# Editing an antibody Fv against an actinomycete helix-turn-helix protein

Target sequence: VFGPLQMLSEYERTALLETVGDLVAYGGTIANIAERTHRHRNTVRRRLRDFTTLTGLDVTSTSDLAVTALALTVEQRRSHSG

Starting antibody, heavy and light chains: VH: QVQLQESGPGLVAPSQSLSITCTVSGFSLSDDWVNWVRQPPGKGLEWLGMITYSGNPAYNSALKSRLSISKDNSKSQVFLKMNSLHTDDTARYYCARDGDLGFDYWGQGTTLTVSS VL: DIVLTQSPASLSASVGETVTITCRASGNVGWVLAWYQQKQGKSPQLLVYSTDDLADGVPSRFSGSGSGTQYSLKINSLQPEDFGSYYCQHQRKLPLTFGGGTKLEIK

Predicted complex (target, then binder):
């Protein structure tokens, strides 16, 4: 699911997945997430757009958000398993 | 202030190759995506491809076999190469910054004429 | 690839009129739809991003709307500087595509 993010560096990919994970964890608006994470609104908005464009997953869609949430769980288990 | 400027050969013969350079200032190529767009005379806009801030390109499906996009961050330049030119490739070629969720800054464009 | 179909292809209107240009997508675009204005002989300029957010310096007489596969650009109280061509564009997934354009002419 996140394979297309290989177009980005590891640093950039981690930044995108962090922001997407915040959306999954906290929900709400771009402004709300920016406030909670102490980031500029435009940074959050751009990361979510970049994620959508590269992966084809629209995180404002319930079904795509569910797919995203499951993929993040799998990604976390892969990281901890080594 | 953000600026982009395209430079290219102007006139090229069919079957030859095109190289256009986009020189940017006022932002870093490590921060933003850059897109290439062309417009044939009297026609609409056609997306050609882009390059991510990390240097990985993506291309228009129909033109992918003929296109190559690359950049040099230290020179603030993005490069478009197109092989096997046809007269149908006659167009104005633009580079544009993908900033806040859209192409917010565009170059003036450079005209390519493909003619014998 | 997502295909964007604009209508009408051309439109004549008088200064002071209100016009609406539509953009229909062949698949869901969601929130990532932009509009550009291009005056004769000039580069395109971003008008609207994220479906309904105005770019810096764009007058409030412009407004964007839509969701899913149906999007509109509305121009209230047309001014002489508004005549030109308008393009929609999506960033839903690669490859990016533009609509075919709408030419807005003075009546």
């Amino acid at each position: 699911v996140f394979g297309p993010l290989q177009m980005l560096s590891e640093y950039e990919r981690t930044a995108l997945l962090e922001t997407v994970g915040d959306l999954v964890a906290y929900g709400g608006t771009i402004a709300n997430i920016a406030e909670r994470t102490h980031r500029h609104r435009n940074t959050v908005r751009r990361r979510l757009r970049d994620f959508t464009t590269l992966t084809g997953l629209d995180v404002t869609s319930t079904s795509d958000l569910a797919v995203t949430a499951l993929a993040l769980t799998v990604e976390q288990r892969r990281s901890h398993s080594g | 202030q953000v600026q982009l400027q395209e430079s290219g050969p102007g006139l090229v013969a069919p079957s030859q190759s095109l190289s256009i350079t986009c020189t940017v200032s006022g932002f870093s190529l490590s921060d933003d995506w850059v897109n290439w767009v062309r417009q044939p005379p009297g026609k609409g806009l056609e997306w050609l491809g882009m390059i991510t801030y990390s240097g990985n390109p993506a291309y228009n499906s129909a033109l992918k076999s003929r296109l190559s996009i690359s950049k040099d961050n230290s020179k603030s330049q993005v490069f478009l190469k197109m092989n096997s030119l046809h007269t149908d490739d006659t167009a104005r070629y633009y580079c544009a910054r993908d900033g806040d969720l859209g192409f917010d800054y565009w170059g003036q464009g450079t005209t390519l004429t493909v003619s014998s | 690839d997502i295909v964007l179909t604009q209508s009408p292809a051309s439109l004549s209107a008088s200064v002071g009129e209100t016009v609406t240009i539509t953009c229909r997508a062949s698949g869901n675009v969601g929130w990532v739809l932009a509009w550009y204005q291009q005056k004769q002989g000039k580069s395109p300029q971003l008008l609207v991003y994220s479906t309904d957010d105005l770019a810096d310096g764009v007058p409030s007489r412009f407004s964007g709307s839509g969701s899913g596969t149906q999007y509109s650009l509305k121009i209230n109280s047309l001014q002489p500087e508004d005549f030109g061509s308008y393009y929609c564009q999506h960033q839903r997934k690669l490859p990016l595509t533009f609509g075919g354009g709408t030419k807005l002419e003075i009546k």

The target is a helix-turn-helix domain-containing protein from Actinomycetes, possibly just one domain of it. The site centres on a helical stretch bearing Arg45, Arg46, Arg49, Asp50 and Thr53, flanked by Met7, Leu8 and Glu12 and by a loop around Gly56 and Asp58.

Antibody residues are marked heavy or light and numbered sequentially along each chain. Every structure and binding effect described here is a computational prediction, not a measurement. Each round edits the reference, the best design so far, and is compared with it.

## Round 1: phenylalanine in place of heavy Trp33, leucine in place of light Gln91

Q: Heavy Trp33, in CDR-H1, packs against target Asp50, Thr53 and Leu54. Light Gln91, in CDR-L3, hydrogen-bonds to target Arg49 and, through its backbone, to Thr53. Are phenylalanine and leucine at these respective positions predicted to make the binder less effective?

A: Yes, it is predicted to be less effective, and no reliable pose emerges. A smaller ring and a lost polar group could each matter, but their effects cannot be separated.

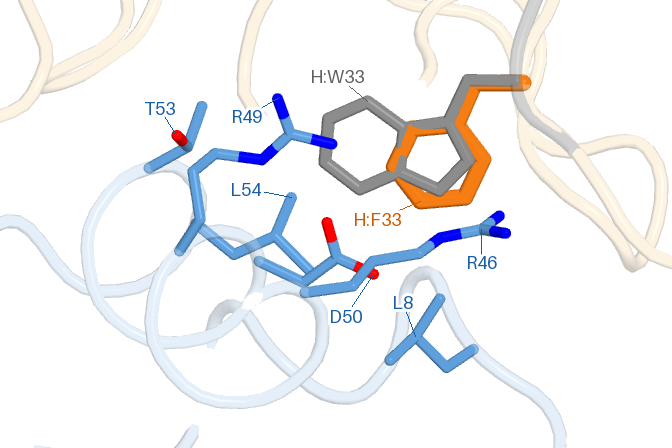
Phenylalanine in place of heavy Trp33, laid onto the reference pose near target Asp50, Thr53 and Leu54, with the old side chain gray, the new one orange and target residues blue. Each close-up shows one of several predicted models, with close polar atoms joined by dashes; only those that persist from model to model count as bonds in the text.

## Round 2: isoleucine in place of heavy Trp33

Q: Heavy Trp33 lies against target Asp50, Thr53 and Leu54. What is the verdict on isoleucine there?

A: Detrimental, by prediction, with the binder's placement left uncertain. Like phenylalanine, isoleucine is hydrophobic but smaller, which suggests that this patch needs the broad indole ring.

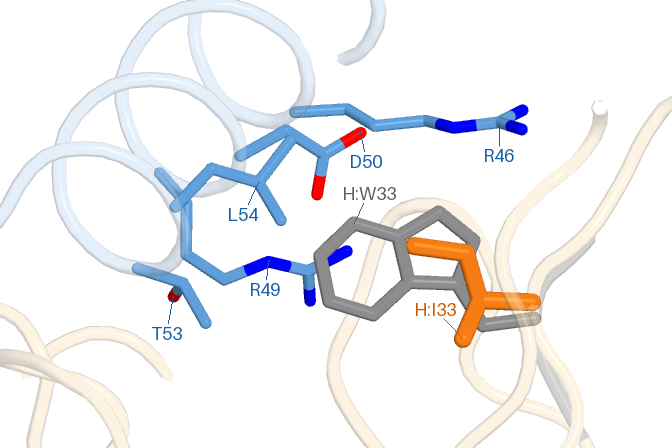
Isoleucine in place of heavy Trp33, near target Asp50, Thr53 and Leu54.

## Round 3: glutamate in place of light Gln91

Q: Light Gln91 packs against target Arg49 and hydrogen-bonds to it. Could you say whether glutamate is likely to hurt the interaction?

A: No, predicted binding stays about the same, so the reference stands. Glutamate forms a salt bridge with Arg49 and keeps the backbone bond to target Thr53. The charge pair may only repay the cost of taking a carboxylate out of water.

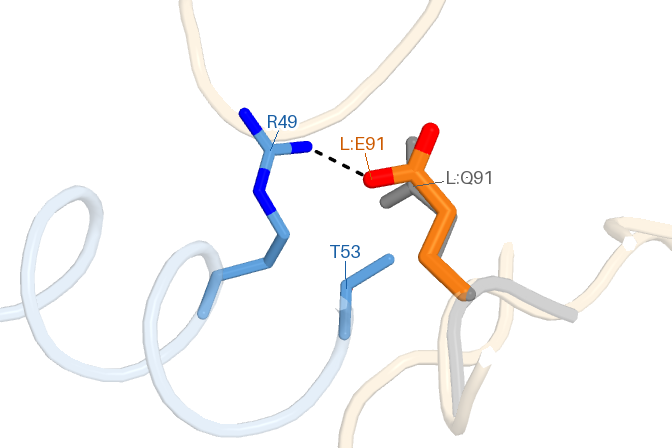
Glutamate in place of light Gln91, with target Arg49 and Thr53.

## Round 4: histidine in place of light Leu96

Q: Light Leu96, in CDR-L3, only grazes target Thr53. Does histidine weaken or strengthen predicted binding?

A: It weakens predicted binding, and the complex cannot be modelled with confidence. So slight a contact does not explain this, though a polar ring might disturb packing between the antibody chains.

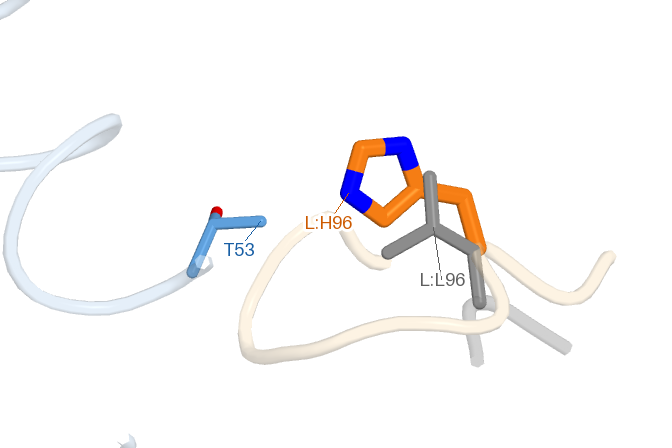
Histidine in place of light Leu96, with target Thr53.

## Round 5: tyrosine in place of heavy Ser54

Q: Heavy Ser54, in CDR-H2, packs on target Leu8 and hydrogen-bonds to Glu12 and the Met7 backbone. Is the tyrosine variant predicted to bind less well than the reference?

A: Yes, weaker binding is predicted, with no dependable pose. Serine's hydroxyl sits close to the target backbone, where a large ring probably cannot fit.

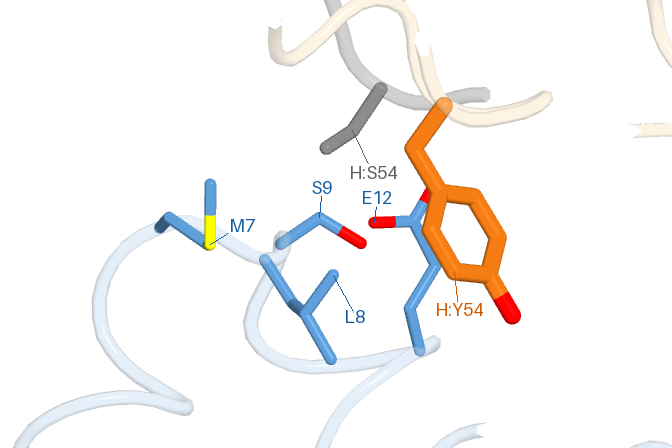
Tyrosine in place of heavy Ser54, with target Met7, Leu8, Ser9 and Glu12.

## Round 6: glutamate in place of light Val32, serine in place of light Lys93

Q: Light Val32, in CDR-L1, brushes target Arg49, while light Lys93, in CDR-L3, brushes target Thr53 and Gly56. In which direction do glutamate at 32 and serine at 93 push predicted binding?

A: Downward, in the prediction, and the docking becomes doubtful. Either edit could be responsible. An acid near an arginine does not guarantee a gain.

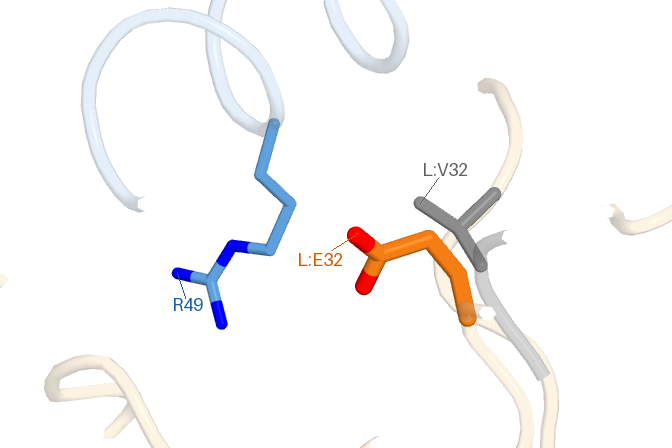
Glutamate in place of light Val32, with target Arg49.

## Round 7: tryptophan in place of heavy Tyr53, arginine in place of light Lys93

Q: Heavy Tyr53, in CDR-H2, packs on target Leu8, Glu12 and Arg46 and hydrogen-bonds to Asp50. Light Lys93 has only glancing contacts. Are tryptophan and arginine, respectively, expected to make the binder less effective?

A: Yes, predicted binding falls, and no convincing arrangement is found. Tryptophan lacks the hydroxyl and may crowd the site, but the arginine could also contribute.

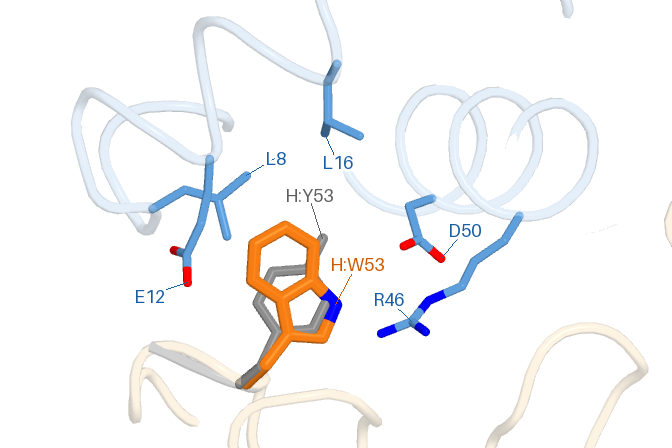
Tryptophan in place of heavy Tyr53, with target Leu8, Glu12, Arg46 and Asp50.

## Round 8: aspartate in place of heavy Gly99, glutamine in place of light Lys93

Q: Heavy Gly99, in CDR-H3, skims target Arg46, and light Lys93 skims target Thr53 and Gly56. What is the verdict on aspartate at 99 with glutamine at 93?

A: The pair is predicted to be detrimental, leaving the pose unresolved. The loop may need glycine's flexibility, though neither edit is isolated.

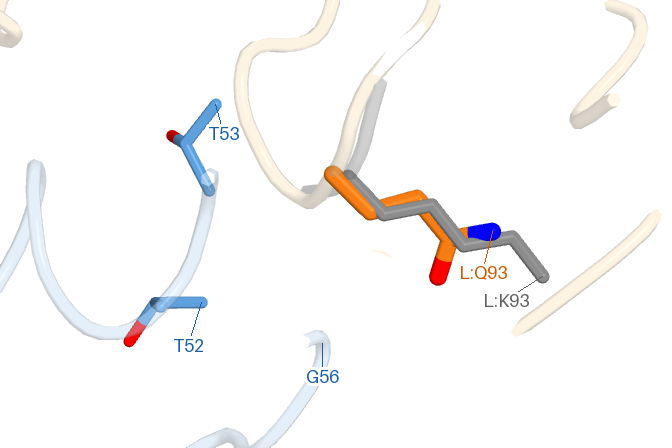
Glutamine in place of light Lys93, laid onto the reference pose near target Thr52, Thr53 and Gly56.

## Round 9: leucine in place of heavy Asp98

Q: Heavy Asp98, in CDR-H3, forms a salt bridge with target Arg49. Is leucine likely to hurt the interaction?

A: No, it is predicted to help, and this design becomes the reference. Leucine packs against Arg49 while the loop's contacts shift. Heavy Gly99 gains a backbone hydrogen bond to Arg49 and heavy Asp100 reaches target Asn42, while heavy Leu101 leaves target Arg45 and Arg49.

Arginine offers a hydrocarbon stem as well as a charged tip. Nonpolar packing plus a backbone bond apparently suits this one better than the original charge pair.

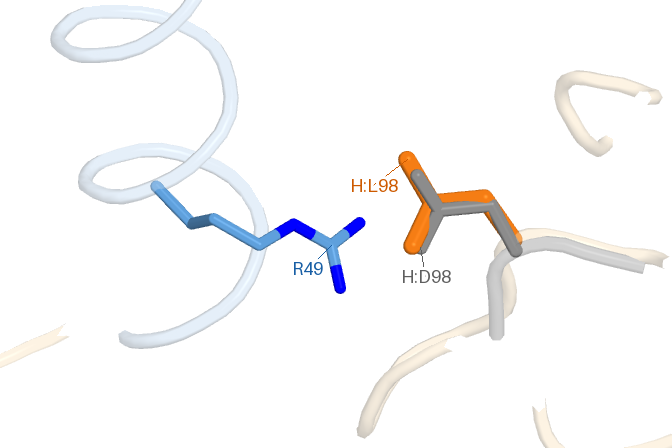
Leucine in place of heavy Asp98, with target Arg49.

## Round 10: alanine in place of heavy Gly102, tyrosine in place of light Gly30

Q: Heavy Gly102, in CDR-H3, lies at the fringe of target Arg49, and light Gly30, in CDR-L1, at the fringe of target Asp58. Do alanine and tyrosine, respectively, weaken or strengthen modelled binding?

A: They weaken predicted binding greatly, and no trustworthy complex results. Glycine permits backbone shapes that other residues resist, so either loop may be distorted.

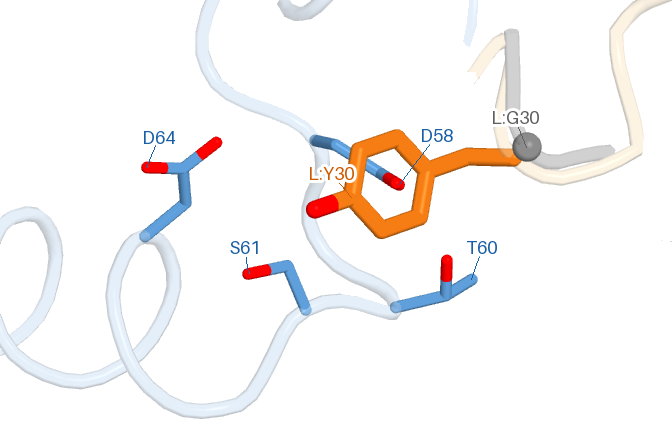
Tyrosine in place of light Gly30, laid onto the reference pose near target Asp58, Thr60 and Asp64.

## Round 11: glutamate in place of light Asp53

Q: Light Asp53, in CDR-L2, makes a salt bridge with target Arg45. Is poorer binding expected with glutamate?

A: No, comparable binding is expected, and the reference is unchanged. The longer acid hardly reaches Arg45, so that salt bridge seems to contribute little.

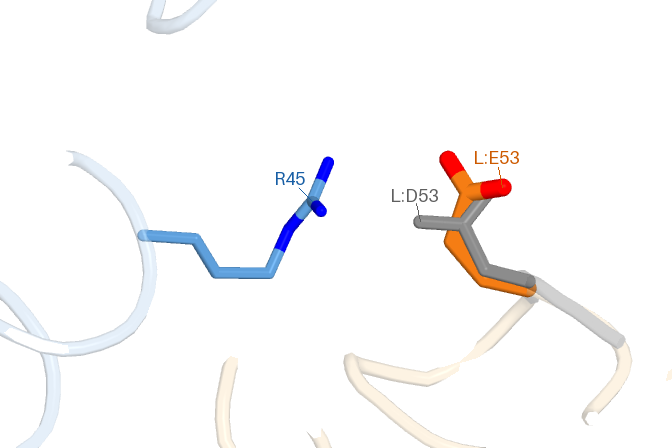
Glutamate in place of light Asp53, with target Arg45.

## Round 12: asparagine in place of heavy Ser54, glycine in place of light Gln91

Q: Heavy Ser54 now packs on target Leu8 and hydrogen-bonds to Glu12 and the Ser9 backbone. Light Gln91 packs on target Arg49 and bonds through its backbone to Thr53. Which way do asparagine at 54 and glycine at 91 push computed binding?

A: Downward, as modelled. Asparagine rests against Leu8 and Ser9 without serine's hydrogen bonds. Glycine gives up the Arg49 packing but keeps its Thr53 bond, and light Leu94 gains a backbone bond to that same target residue. The lost serine bonds are a plausible cause, though both edits are in play.

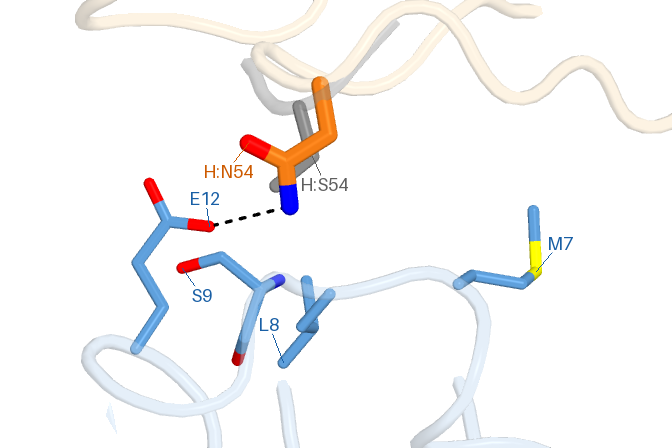
Asparagine in place of heavy Ser54, with target Met7, Leu8, Ser9 and Glu12.

## Round 13: glutamate in place of light Asp53, glycine in place of light Gln91

Q: Light Asp53 pairs with target Arg45, and light Gln91 contacts target Arg49 and Thr53. Are glutamate at 53 and glycine at 91 predicted to make the binder less effective?

A: No, it is predicted to be more effective, and both edits enter the reference. Glutamate again makes little contact with Arg45. Light Gly91 and Leu94 both bond to target Thr53 through their backbones, while heavy Ser54 trades its hydrogen bonds to target Ser9 and Glu12 for one to the Met7 backbone.

Glutamate alone is neutral, so the gain probably comes from glycine or from the combination. Removing the side chain may let CDR-L3 settle against the helix. This also points to asparagine as the liability in round 12.

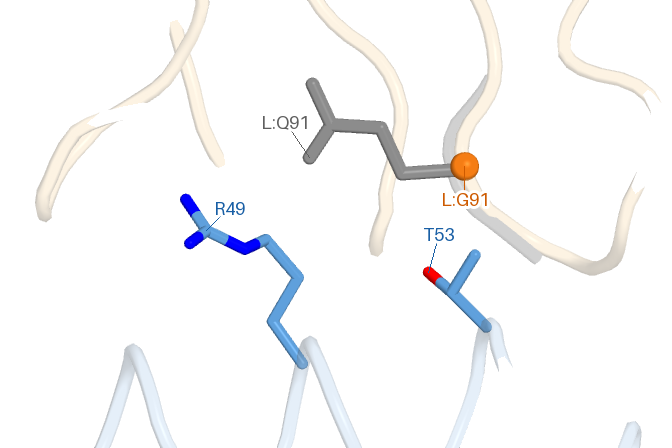
Glycine in place of light Gln91, with target Arg49 and Thr53.

## Round 14: threonine in place of heavy Tyr53

Q: Heavy Tyr53 packs on target Leu8 and Glu12 and hydrogen-bonds to Asp50. What is the verdict on threonine?

A: Beneficial, by prediction, and it is carried forward. Threonine hydrogen-bonds to Glu12, the partner heavy Ser54 has given up, and heavy Trp33 now reaches Leu8. A compact polar residue seems to let CDR-H1 and CDR-H2 fit more snugly, which agrees with the poor showing of the tryptophan-containing pair in round 7.

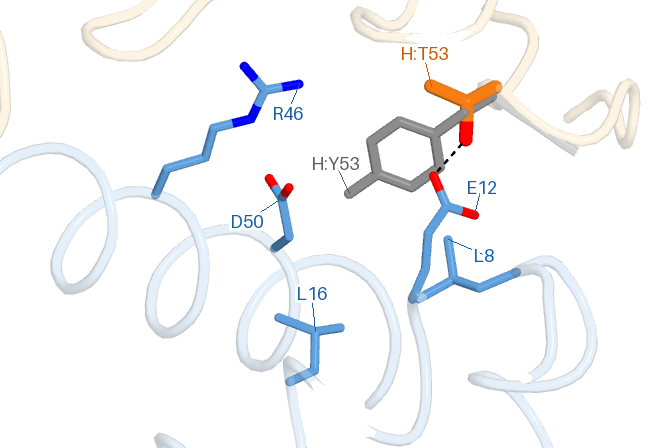
Threonine in place of heavy Tyr53, with target Leu8, Glu12 and Asp50.

## Round 15: tryptophan in place of light Tyr49

Q: Light Tyr49, a framework residue, packs against target Arg45. Could you say whether tryptophan is likely to hurt the interaction?

A: Yes, the prediction is that it hurts. The larger ring touches target Asn42 as well as Arg45, and light Glu53 gains a salt bridge to Arg45. However, heavy Asp100 loses target Asn42 and light Val32 loses target Thr52, so the extra bulk may displace more useful contacts.

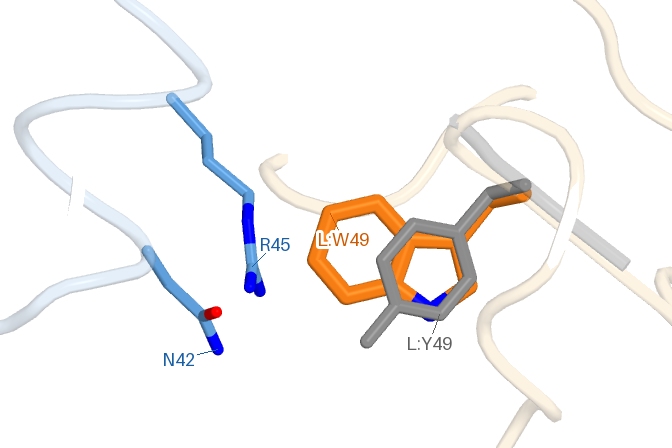
Tryptophan in place of light Tyr49, with target Asn42 and Arg45.

## Round 16: leucine in place of heavy Gly99, tyrosine in place of light Lys93

Q: Heavy Gly99 bonds through its backbone to target Arg49. Light Lys93 grazes target Thr52, Thr53 and Gly56. Do leucine at 99 and tyrosine at 93 weaken or strengthen predicted binding?

A: Predicted binding weakens sharply, and the binder has no well-defined position. Leucine may block the backbone's close approach to Arg49, but this round alone cannot apportion the loss.

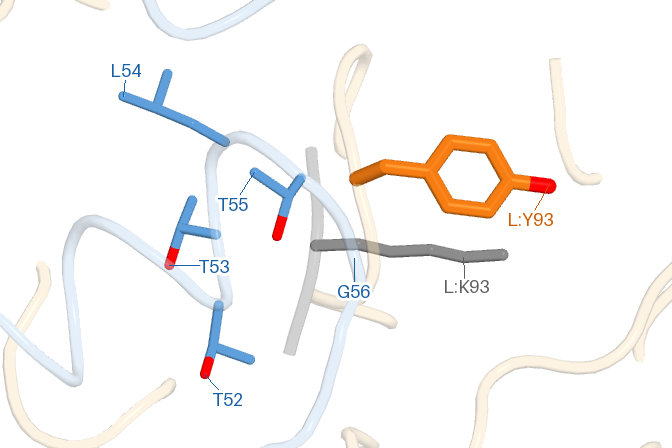
Tyrosine in place of light Lys93, with target Thr52, Thr53 and Gly56.

## Round 17: asparagine in place of heavy Ser54, tyrosine in place of light Lys93

Q: Heavy Ser54 hydrogen-bonds to the target Met7 backbone and packs on Ser9, while light Lys93 sits at the interface's edge. Is weaker binding predicted with asparagine at 54 and tyrosine at 93?

A: Yes, weaker binding is predicted, and the reference stands. Asparagine again packs on target Leu8 and Ser9 without a hydrogen bond, and tyrosine makes only the same glancing contacts as lysine. Heavy Thr52 loses target Leu8, and light Val32 loses target Thr52.

The pattern echoes round 12 and casts suspicion on asparagine. Because a pose survives with tyrosine here, leucine is the likelier cause of the large drop in round 16.

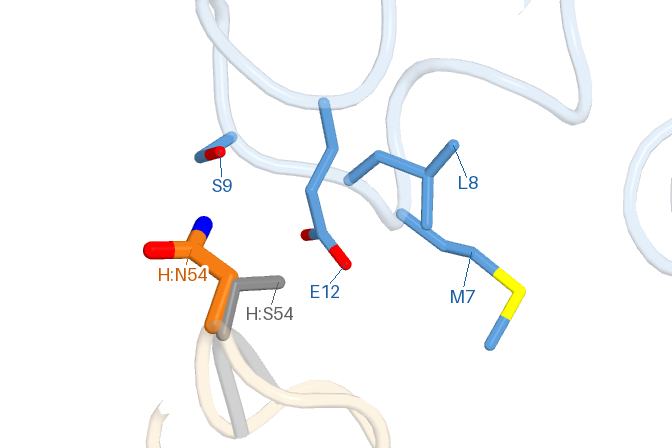
Asparagine in place of heavy Ser54, with target Met7, Leu8, Ser9 and Glu12.

## The overall best design

The best design comes from round 14. It has threonine in place of heavy Tyr53, leucine in place of heavy Asp98, glutamate in place of light Asp53 and glycine in place of light Gln91. Its interface is confidently modelled, and its predicted binding is far better than the starting design's.

Final sequences: VH: QVQLQESGPGLVAPSQSLSITCTVSGFSLSDDWVNWVRQPPGKGLEWLGMITTSGNPAYNSALKSRLSISKDNSKSQVFLKMNSLHTDDTARYYCARLGDLGFDYWGQGTTLTVSS VL: DIVLTQSPASLSASVGETVTITCRASGNVGWVLAWYQQKQGKSPQLLVYSTDELADGVPSRFSGSGSGTQYSLKINSLQPEDFGSYYCQHGRKLPLTFGGGTKLEIK

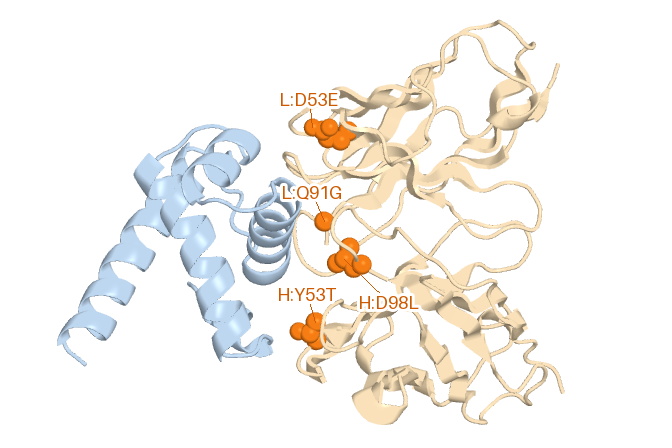
The whole final complex, with the target pale blue, the binder pale orange and the side chains that differ from the start as orange spheres.

## What this target wants from a binder

Around target Arg49, the predictions favor nonpolar packing from heavy Leu98, light Trp31 and light Val32, with backbone hydrogen bonds from heavy Gly99 and Asp100. Salt bridges persist from heavy Asp32 and Asp100 to target Arg46 and from light Arg92 to target Asp64, but those to target Arg45 and Arg49 appear dispensable.

Over target Leu8, Asp50 and Leu54, the predictions favor the broad ring of heavy Trp33. Along target Met7 to Glu12, they favor the small hydrogen-bonding side chains of heavy Thr52, Thr53, Ser54 and Asn56. At target Thr53, they favor backbone bonds from light Gly91 and Leu94.

The predictions argue against shrinking heavy Trp33, enlarging heavy Ser54 or light Tyr49, and putting histidine in place of light Leu96. Replacing heavy Gly99, heavy Gly102, light Gly30 or light Lys93 also looks risky, although each is changed only alongside another edit.